Student: The target is a bacterial DUF3168 domain-containing protein: MLPPVYQTIQSPELSAIVGDKIGRHGSIEQGTQAPYVTWSLVSGQPYDQLSGTPPSDFMPTQIDSWSMDDAQVEVMASTIRTSLDAARICNRIVINQREPDTKLYRIGIEADFITHR

The starting design is a 94-residue minibinder: SLFERFAREAERRVRELLRERGYTDVELVRVLSVETERYVIFFFGARAARGGERIPLIIAVVASDESGEVFIAGMNKISEEEYEARVRAARAAQ

Structure prediction before any mutation:
């Protein structure tokens, strides 16, 4: 089971910048023109319950914003964090750098999705 | 205030962009603003005429506290429903 990342972070505000270019890491084709957003699951640990079948999974997820423009990537990250906050999903910036080989600016947000089985 | 000055400049830049892209009869509403440590970010909802249609749009603008620069970060078409919801929310917050 995957966390509902797209459904949570998609918005007209984000689409103003990236259009439809939001996808799971590996689904965004290499060479895709920036700006775009990628996400991947960091860990999929169930929350154990007394019954032995956990009702939910703790799914920390990394959501990366990519852009050739430093200010644009910050707008993307800010927009994503606004959506996560509105969904009451704990989140934090864990990467903020320019990638040396692609020259893309990258802001990585780790978000604490909790999903029910 | 600096925020209000940036908001006015952001609106001016959006109207200029829309004119350059052939839009007329522009209806423009600031629907969201976000302040970060380095930037003030504005989102505008617009309805504007082009090619015989009234087209609803969302536009992102960034103002840099450090440089004073204001620039367009992106623009896209949105649905009428998305536009109306944002305008309604923005007016309710005032």
């Amino acid at each position: 089971m995957l966390p509902p990342v797209y459904q949570t972070i998609q918005s007209p505000e984000l689409s103003a910048i990236v259009g439809d270019k939001i996808g799971r890491h590996g689904s965004i084709e290499q060479g895709t023109q920036a700006p775009y957003v990628t996400w991947s699951l960091v860990s999929g640990q169930p929350y154990d319950q007394l019954s032995g079948t956990p009702p939910s999974d703790f799914m920390p997820t990394q959501i990366d914003s990519w852009s050739m423009d430093d200010a644009q990537v910050e707008v993307m990250a800010s927009t994503i964090r606004t959506s996560l906050d509105a969904a009451r999903i704990c989140n934090r910036i864990v990467i903020n750098q320019r990638e040396p080989d692609t020259k893309l600016y990258r802001i990585g947000i780790e978000a604490d999705f909790i999903t029910h089985r | 205030s600096l925020f209000e000055r940036f908001a006015r400049e952001a609106e001016r830049r959006v109207r200029e962009l829309l004119r350059e892209r052939g839009y007329t009869d522009v209806e423009l509403v600031r629907v969201l603003s976000v302040e970060t440590e380095r930037y003030v970010i504005f989102f505008f909802g617009a309805r504007a005429a082009r090619g015989g249609e009234r087209i609803p749009l969302i536009i992102a603008v960034v103002a840099s506290d450090e440089s004073g620069e204001v620039f367009i970060a992106g623009m896209n078409k949105i649905s009428e429903e998305e536009y109306e919801a944002r305008v309604r929310a923005a007016r309710a917050a005032q």

Where do they meet?

Tutor: The binder lays its sheet across a mostly helical site. The target offers nonpolar surface at Pro12, Ala16, Ile17, Ala71 and Val75, alongside acidic Glu13, Asp69, Asp70 and Glu74. All structures and outcomes here are a model's predictions, untested by experiment.

Student: With the start as our working design, what does p.Tyr39Ile + p.Ala60Glu do to the binder?

Tutor: The model finds it far less likely to bind. Binder Tyr39, on strand 2, rests against target Ala71 and Glu74, while Ala60, on strand 3, meets target Ile17. The variant has no reliable placement. Losing the ring or putting a charge against Ile17 could be responsible, but the effects cannot be separated.

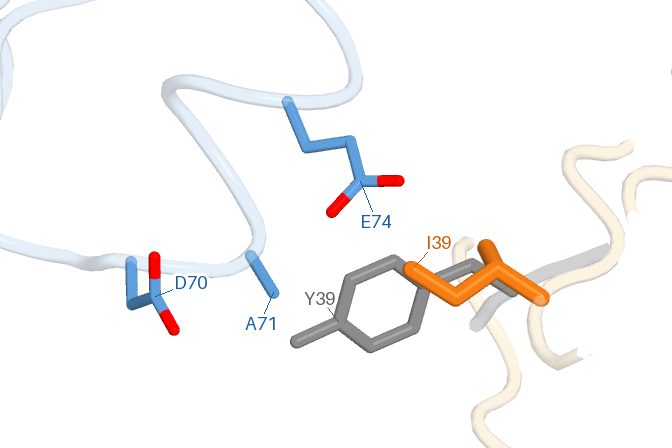
Binder p.Tyr39Ile laid onto the earlier pose, with the old side chain gray, the new one orange, and target Asp70, Ala71 and Glu74 blue. The close-ups each come from a single predicted structure, whose polar contacts are dashed; some don't hold up in repeat predictions, and the text doesn't count them.

Student: What about p.Glu82Trp?

Tutor: Binding is predicted to be far less likely. Binder Glu82, in helix 2, lies against target Pro12. With tryptophan there, the model cannot settle on a complex, so the contacts leave the loss unexplained.

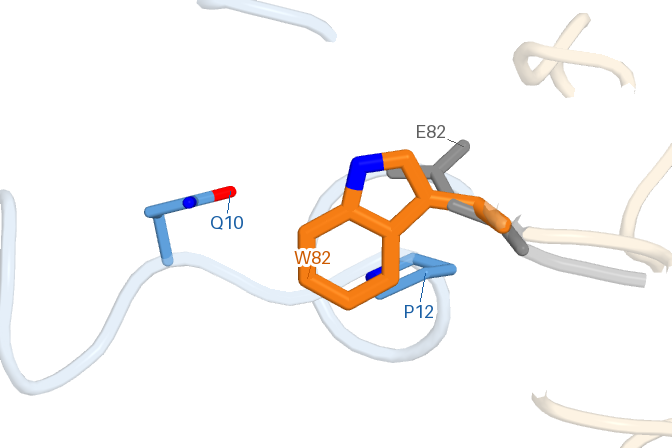
Binder p.Glu82Trp beside target Gln10 and Pro12.

Student: And p.Ile58Val + p.Glu82Ala?

Tutor: This design is also far less likely to bind, by the model. Binder Ile58, on strand 3, covers target Pro12 and Ala16, so both substitutions shorten side chains around Pro12. That may thin the packing, but no dependable pose emerges to confirm it. The start remains the working design.

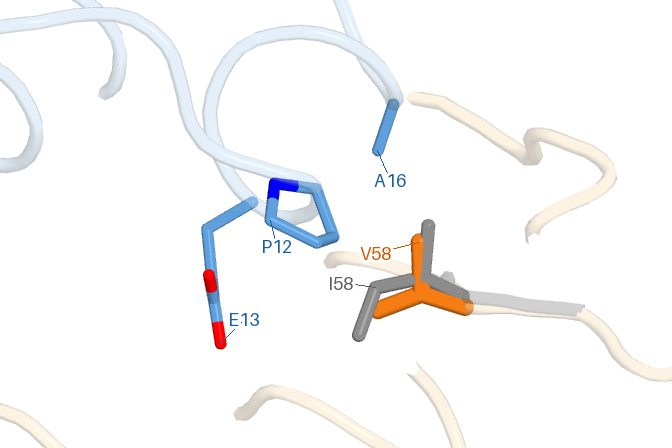
Binder p.Ile58Val overlaid on the earlier pose, with target Pro12, Glu13 and Ala16.

Student: How does p.Val34Leu fare?

Tutor: The model rates it far more likely to bind, and it becomes the working design. On binder strand 1, Val34 only grazes target Ser78, whereas leucine settles against it. Nearby binder Leu32 also gains contact with target Glu13. Leucine is one carbon longer, and that reach plausibly lets this strand close onto the target.

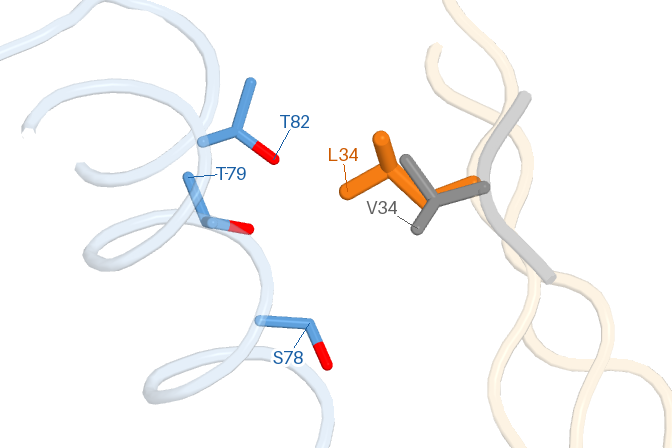
Binder p.Val34Leu with target Ser78, Thr79 and Thr82.

Student: What happens with p.Phe71Lys?

Tutor: Binding becomes more likely in the prediction, so Lys71 joins Leu34 in the working design. Binder Phe71, on strand 4, leans on target Ala71; lysine instead forms a salt bridge with target Asp69. A flexible, positively charged side chain seems to suit this acidic loop better than a neutral ring.

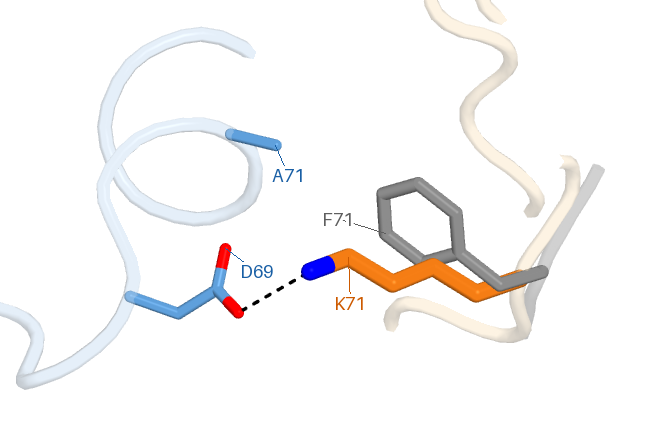
Binder p.Phe71Lys near target Asp69 and Ala71.

Student: And p.Gly45Val?

Tutor: The modelled chance of binding is about the same. Neither glycine nor valine at this strand 2 position keeps a contact with the target. Elsewhere, binder Phe43 loses its packing with target Thr79, and binder Arg86 with target Glu13, at no evident cost. The working design keeps glycine.

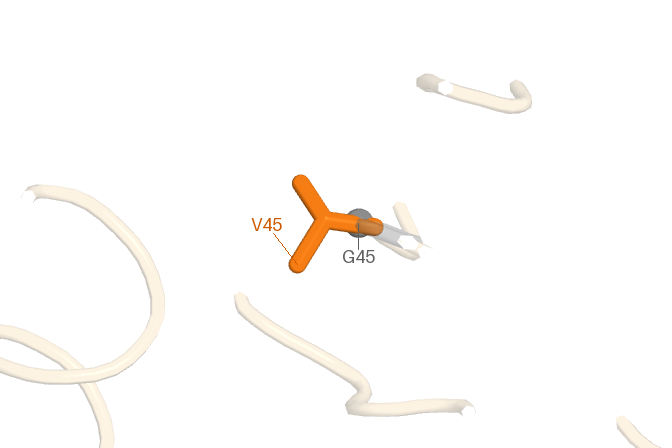
Binder p.Gly45Val, with no target residue close enough to draw.

Student: What does p.Glu82Thr do?

Tutor: It leaves the design about as likely to bind, by the model, and is not carried forward. Threonine meets target Pro12 as glutamate does, although binder Ile58 lets go of target Glu13 and binder Ile78 of target Pro12. The negative charge at binder position 82 appears dispensable here.

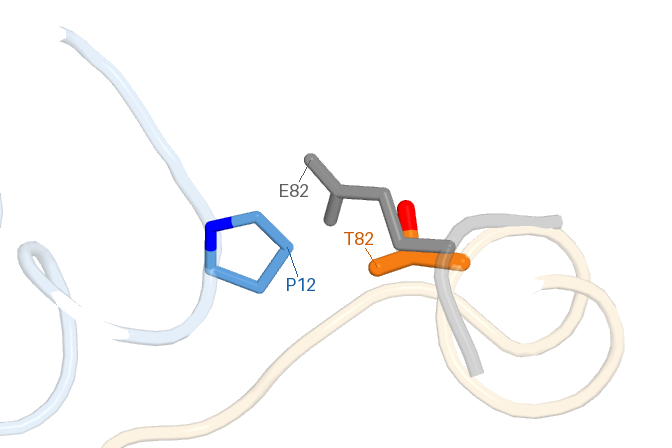
Binder p.Glu82Thr next to target Pro12.

Student: How about p.Leu34Tyr + p.Phe43Asp?

Tutor: That pair is predicted to be far less likely to bind. In the working design, Leu34 contacts target Ser78, and Phe43, on strand 2, spans target Glu13 and Thr79. The variant cannot be placed with confidence. Tyrosine may be too bulky, and aspartate may repel Glu13, but neither substitution is tried alone.

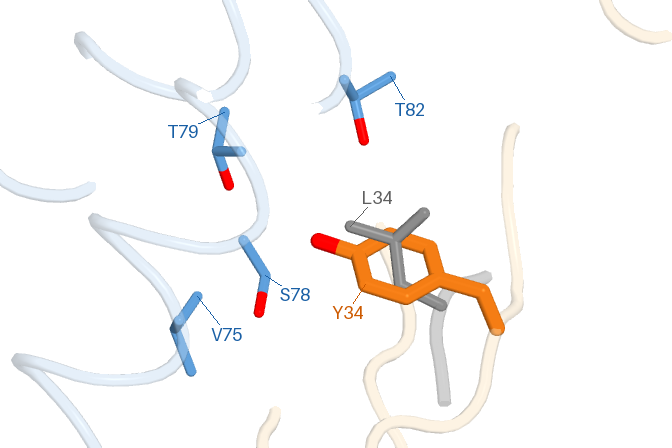
Binder p.Leu34Tyr superimposed on the earlier pose, with target Val75, Ser78, Thr79 and Thr82.

Student: What comes of p.Met75Ser?

Tutor: The model makes binding less likely. On binder strand 4, both methionine and serine form a backbone-to-backbone hydrogen bond with target Ala16, so that bond does not explain the difference. Binder Phe43 does lose target Thr79, which suggests that methionine may support the surrounding packing indirectly. Met75 stays.

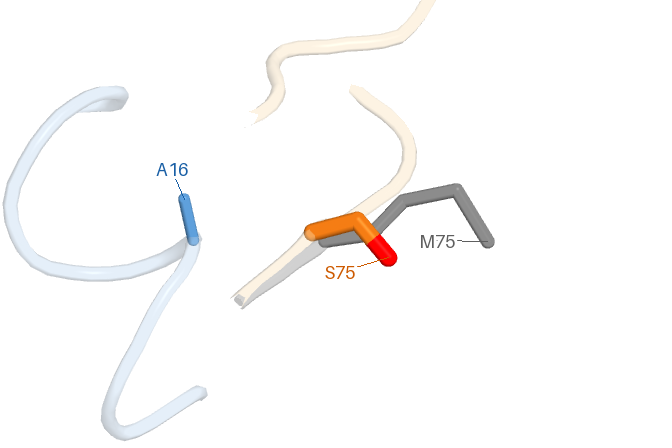
Binder p.Met75Ser beside target Ala16.

Student: And p.Ile41Arg?

Tutor: By the model, this design is far less likely to bind. Binder Ile41, on strand 2, sits against target Val75, one branched hydrocarbon meeting another. Arginine yields no trustworthy pose. A long, charged side chain is probably hard to accommodate on that nonpolar spot, even with acidic residues nearby.

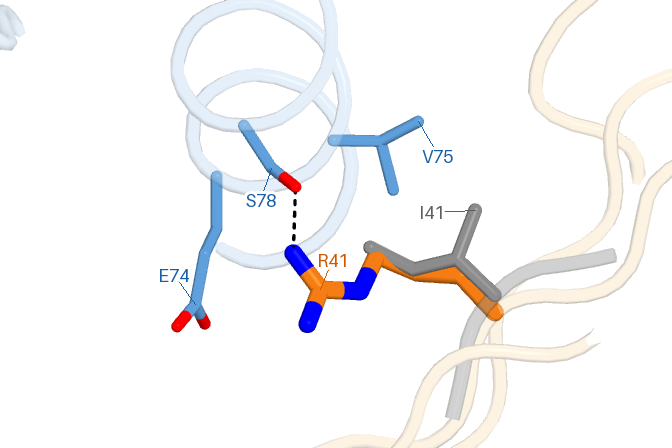
Binder p.Ile41Arg with target Glu74, Val75 and Ser78.

Student: What about p.Ala49Leu + p.Asp65Arg?

Tutor: Together they make binding more likely in the model, and both enter the working design. Binder position 49 is on strand 2 and position 65 is in a loop. Neither holds a lasting target contact before or after, so the contacts do not explain the gain. Leucine might stabilize the sheet, or arginine might improve the overall charge match with an acidic site; neither can be credited alone.

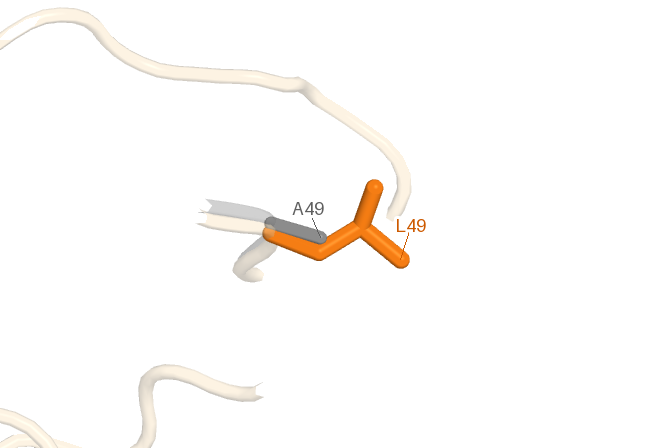
Binder p.Ala49Leu, with no target residue near enough to show.

Student: How does p.Lys71Tyr compare?

Tutor: It is less likely to bind, according to the model. The salt bridge from binder Lys71 to target Asp69 disappears, and tyrosine merely brushes target Asp69 and Ala71. Binder Val62 also loses target Ala71. Both aromatic residues tried here trail lysine, which supports the idea that charge matters. Lys71 stays.

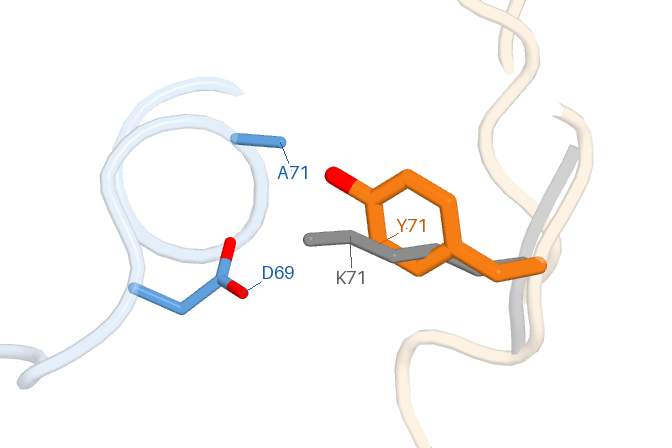
Binder p.Lys71Tyr near target Asp69 and Ala71.

Student: What happens with p.Glu82Trp + p.Arg86Met?

Tutor: The predicted likelihood of binding hardly moves, and neither is kept. Binder Trp82 extends beyond target Pro12 to Gln10, Ser11 and Ser15. In the same binder helix, Met86 retains target Pro12 but gives up arginine's packing and salt bridge with target Glu13. Binder Asn76 also stops packing against target Ser15. Gains and losses may cancel. Tryptophan is tolerated here, unlike in the starting design, but the working design has changed too, so Met86 need not be the reason.

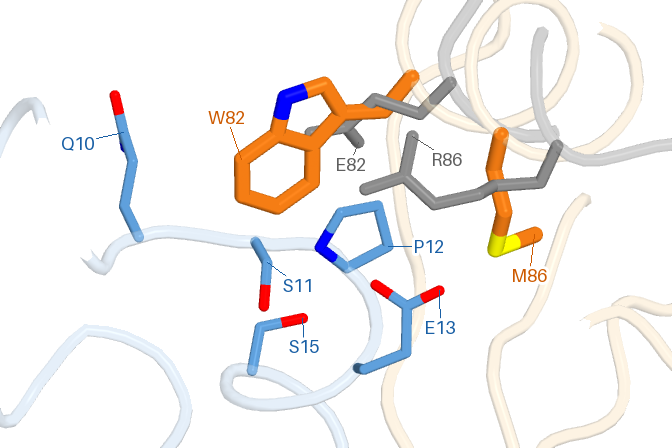
Binder p.Glu82Trp + p.Arg86Met with target Gln10, Ser11, Pro12, Glu13 and Ser15.

Student: And p.Leu34Val + p.Ile78Leu?

Tutor: The model judges this design less likely to bind. Binder position 78, in a loop, touches target Pro12 with either side chain, but Val34 scarcely reaches target Ser78. Packing also lapses between binder Thr36, Phe43 and Ile58 and target Glu74, Thr79 and Glu13, respectively. The earlier single substitution at position 34 points to valine as the likely cause, though Leu78 may contribute.

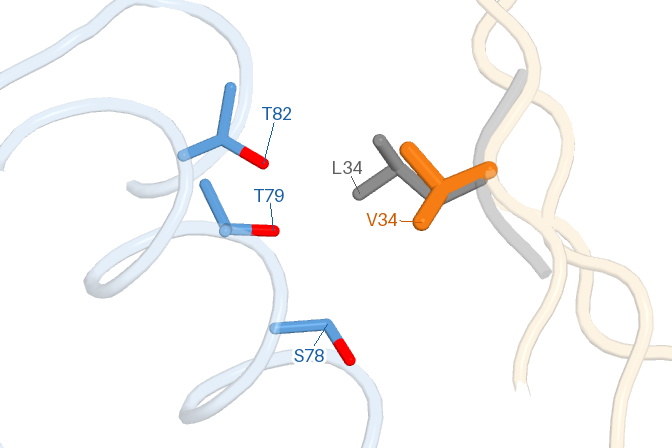
Binder p.Leu34Val with target Ser78, Thr79 and Thr82.

Student: What does p.Ile58Val do by itself?

Tutor: Binding is about equally likely in the prediction. The shorter valine still covers target Pro12 and Ala16 and drops only Glu13, so the nonpolar contacts seem sufficient. This does not pin the earlier paired loss on p.Glu82Ala, because that pair is built on the starting design. The working design keeps Ile58.

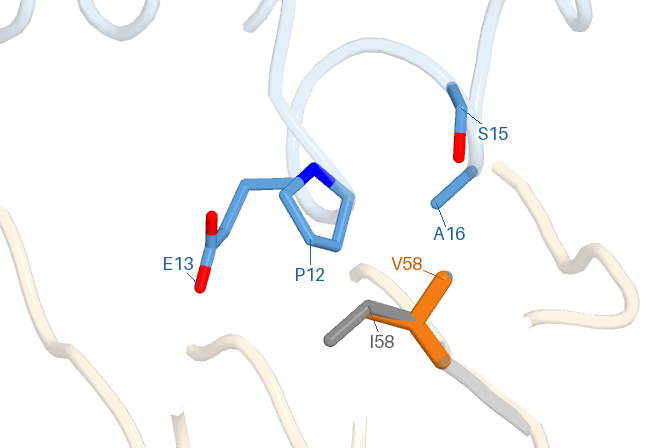
Binder p.Ile58Val among target Pro12, Glu13, Ser15 and Ala16.

Student: How about p.Ile41Phe + p.Ala60Val?

Tutor: This pair comes out less likely to bind in the model. Binder Phe41 reaches target Glu74 and Ser78 as well as Val75, and Val60 keeps alanine's contact with target Ile17. Binder Asn76 gains packing with target Ala16 but loses its hydrogen bond to the target's Ser15 backbone. Binder Phe43 and Ile58 part from target Thr79 and Ala16, respectively. Added bulk at either position may shift how the sheet sits.

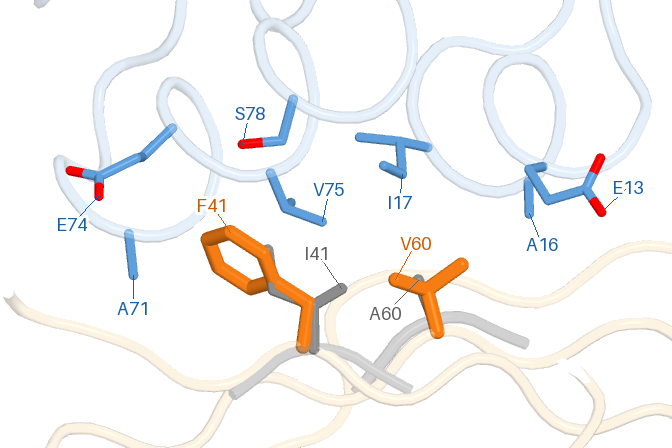
Binder p.Ile41Phe + p.Ala60Val with target residues including Ala16, Ile17, Glu74, Val75 and Ser78.

Student: And p.Ile41Trp?

Tutor: The prediction is that binding becomes far less likely. Tryptophan keeps target Val75 and adds Ala71 and Gln72. Binder Phe43 picks up target Ile17 and Val75, and binder Asn76 gains a hydrogen bond to target Ser15. However, binder Leu34 leaves target Ser78, and target Glu74 loses both its hydrogen bond with binder Thr36 and its salt bridge with binder Arg38. The large ring seems to rearrange the interface, trading away contacts worth more than those it adds.

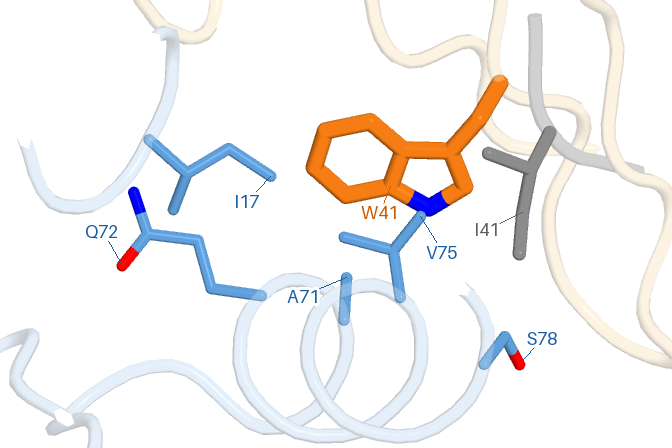
Binder p.Ile41Trp with target Ile17, Ala71, Gln72, Val75 and Ser78.

Student: What comes of p.Leu32Gln?

Tutor: The model sees it as about as likely to bind as the working design, which keeps leucine. Binder Leu32, on strand 1, rests on target Glu13, while glutamine only skims target Glu13 and Thr82. That packing appears to contribute little.

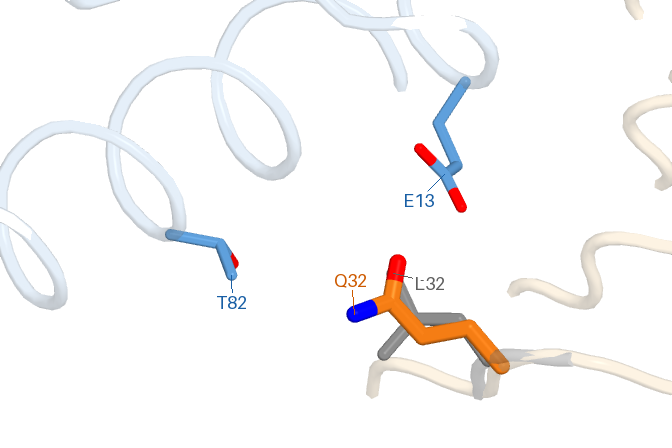
Binder p.Leu32Gln near target Glu13 and Thr82.

Student: Which design is best overall?

Tutor: The one carrying p.Val34Leu + p.Ala49Leu + p.Asp65Arg + p.Phe71Lys. By the model, it is far more likely to bind than the start, and its interface is predicted with confidence.

Its sequence is: SLFERFAREAERRVRELLRERGYTDVELVRVLSLETERYVIFFFGARALRGGERIPLIIAVVASRESGEVKIAGMNKISEEEYEARVRAARAAQ

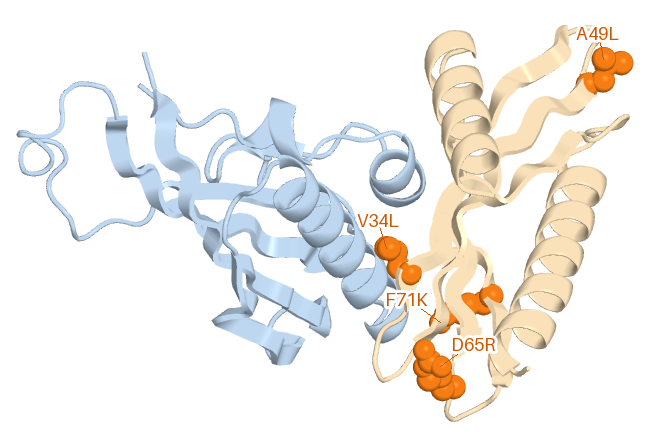
The whole final complex, with the target pale blue, the binder pale orange and the side chains that differ from the start as orange spheres.

Student: So what does this target want from a binder?

Tutor: The predictions favor a nonpolar sheet face with well-matched side chain sizes. The clearest preferences are leucine at binder position 34, long enough to reach target Ser78, and isoleucine at 41 against target Val75. Binder Tyr39, Phe43, Ile58, Ala60 and Val62 complete that face. Methionine is favored over serine at binder position 75, although its contact is through the backbone.

Around this face, they favor partners for the target's acids: binder Lys71 for Asp69, Arg38 for Asp70 and Glu74, and Thr36 for Glu74. Binder Leu49 and Arg65 help as a pair, for unclear reasons. Binder positions 32, 58, 82 and 86 tolerate some change in the improved designs, though the variants altering position 82 in the start fare far worse.

The predictions argue against arginine or tryptophan at binder position 41, valine at 34 and aromatic rings at 71. With less certainty, since each comes with another substitution, they also disfavor acids at 43 or 60, tyrosine at 34 and phenylalanine at 41.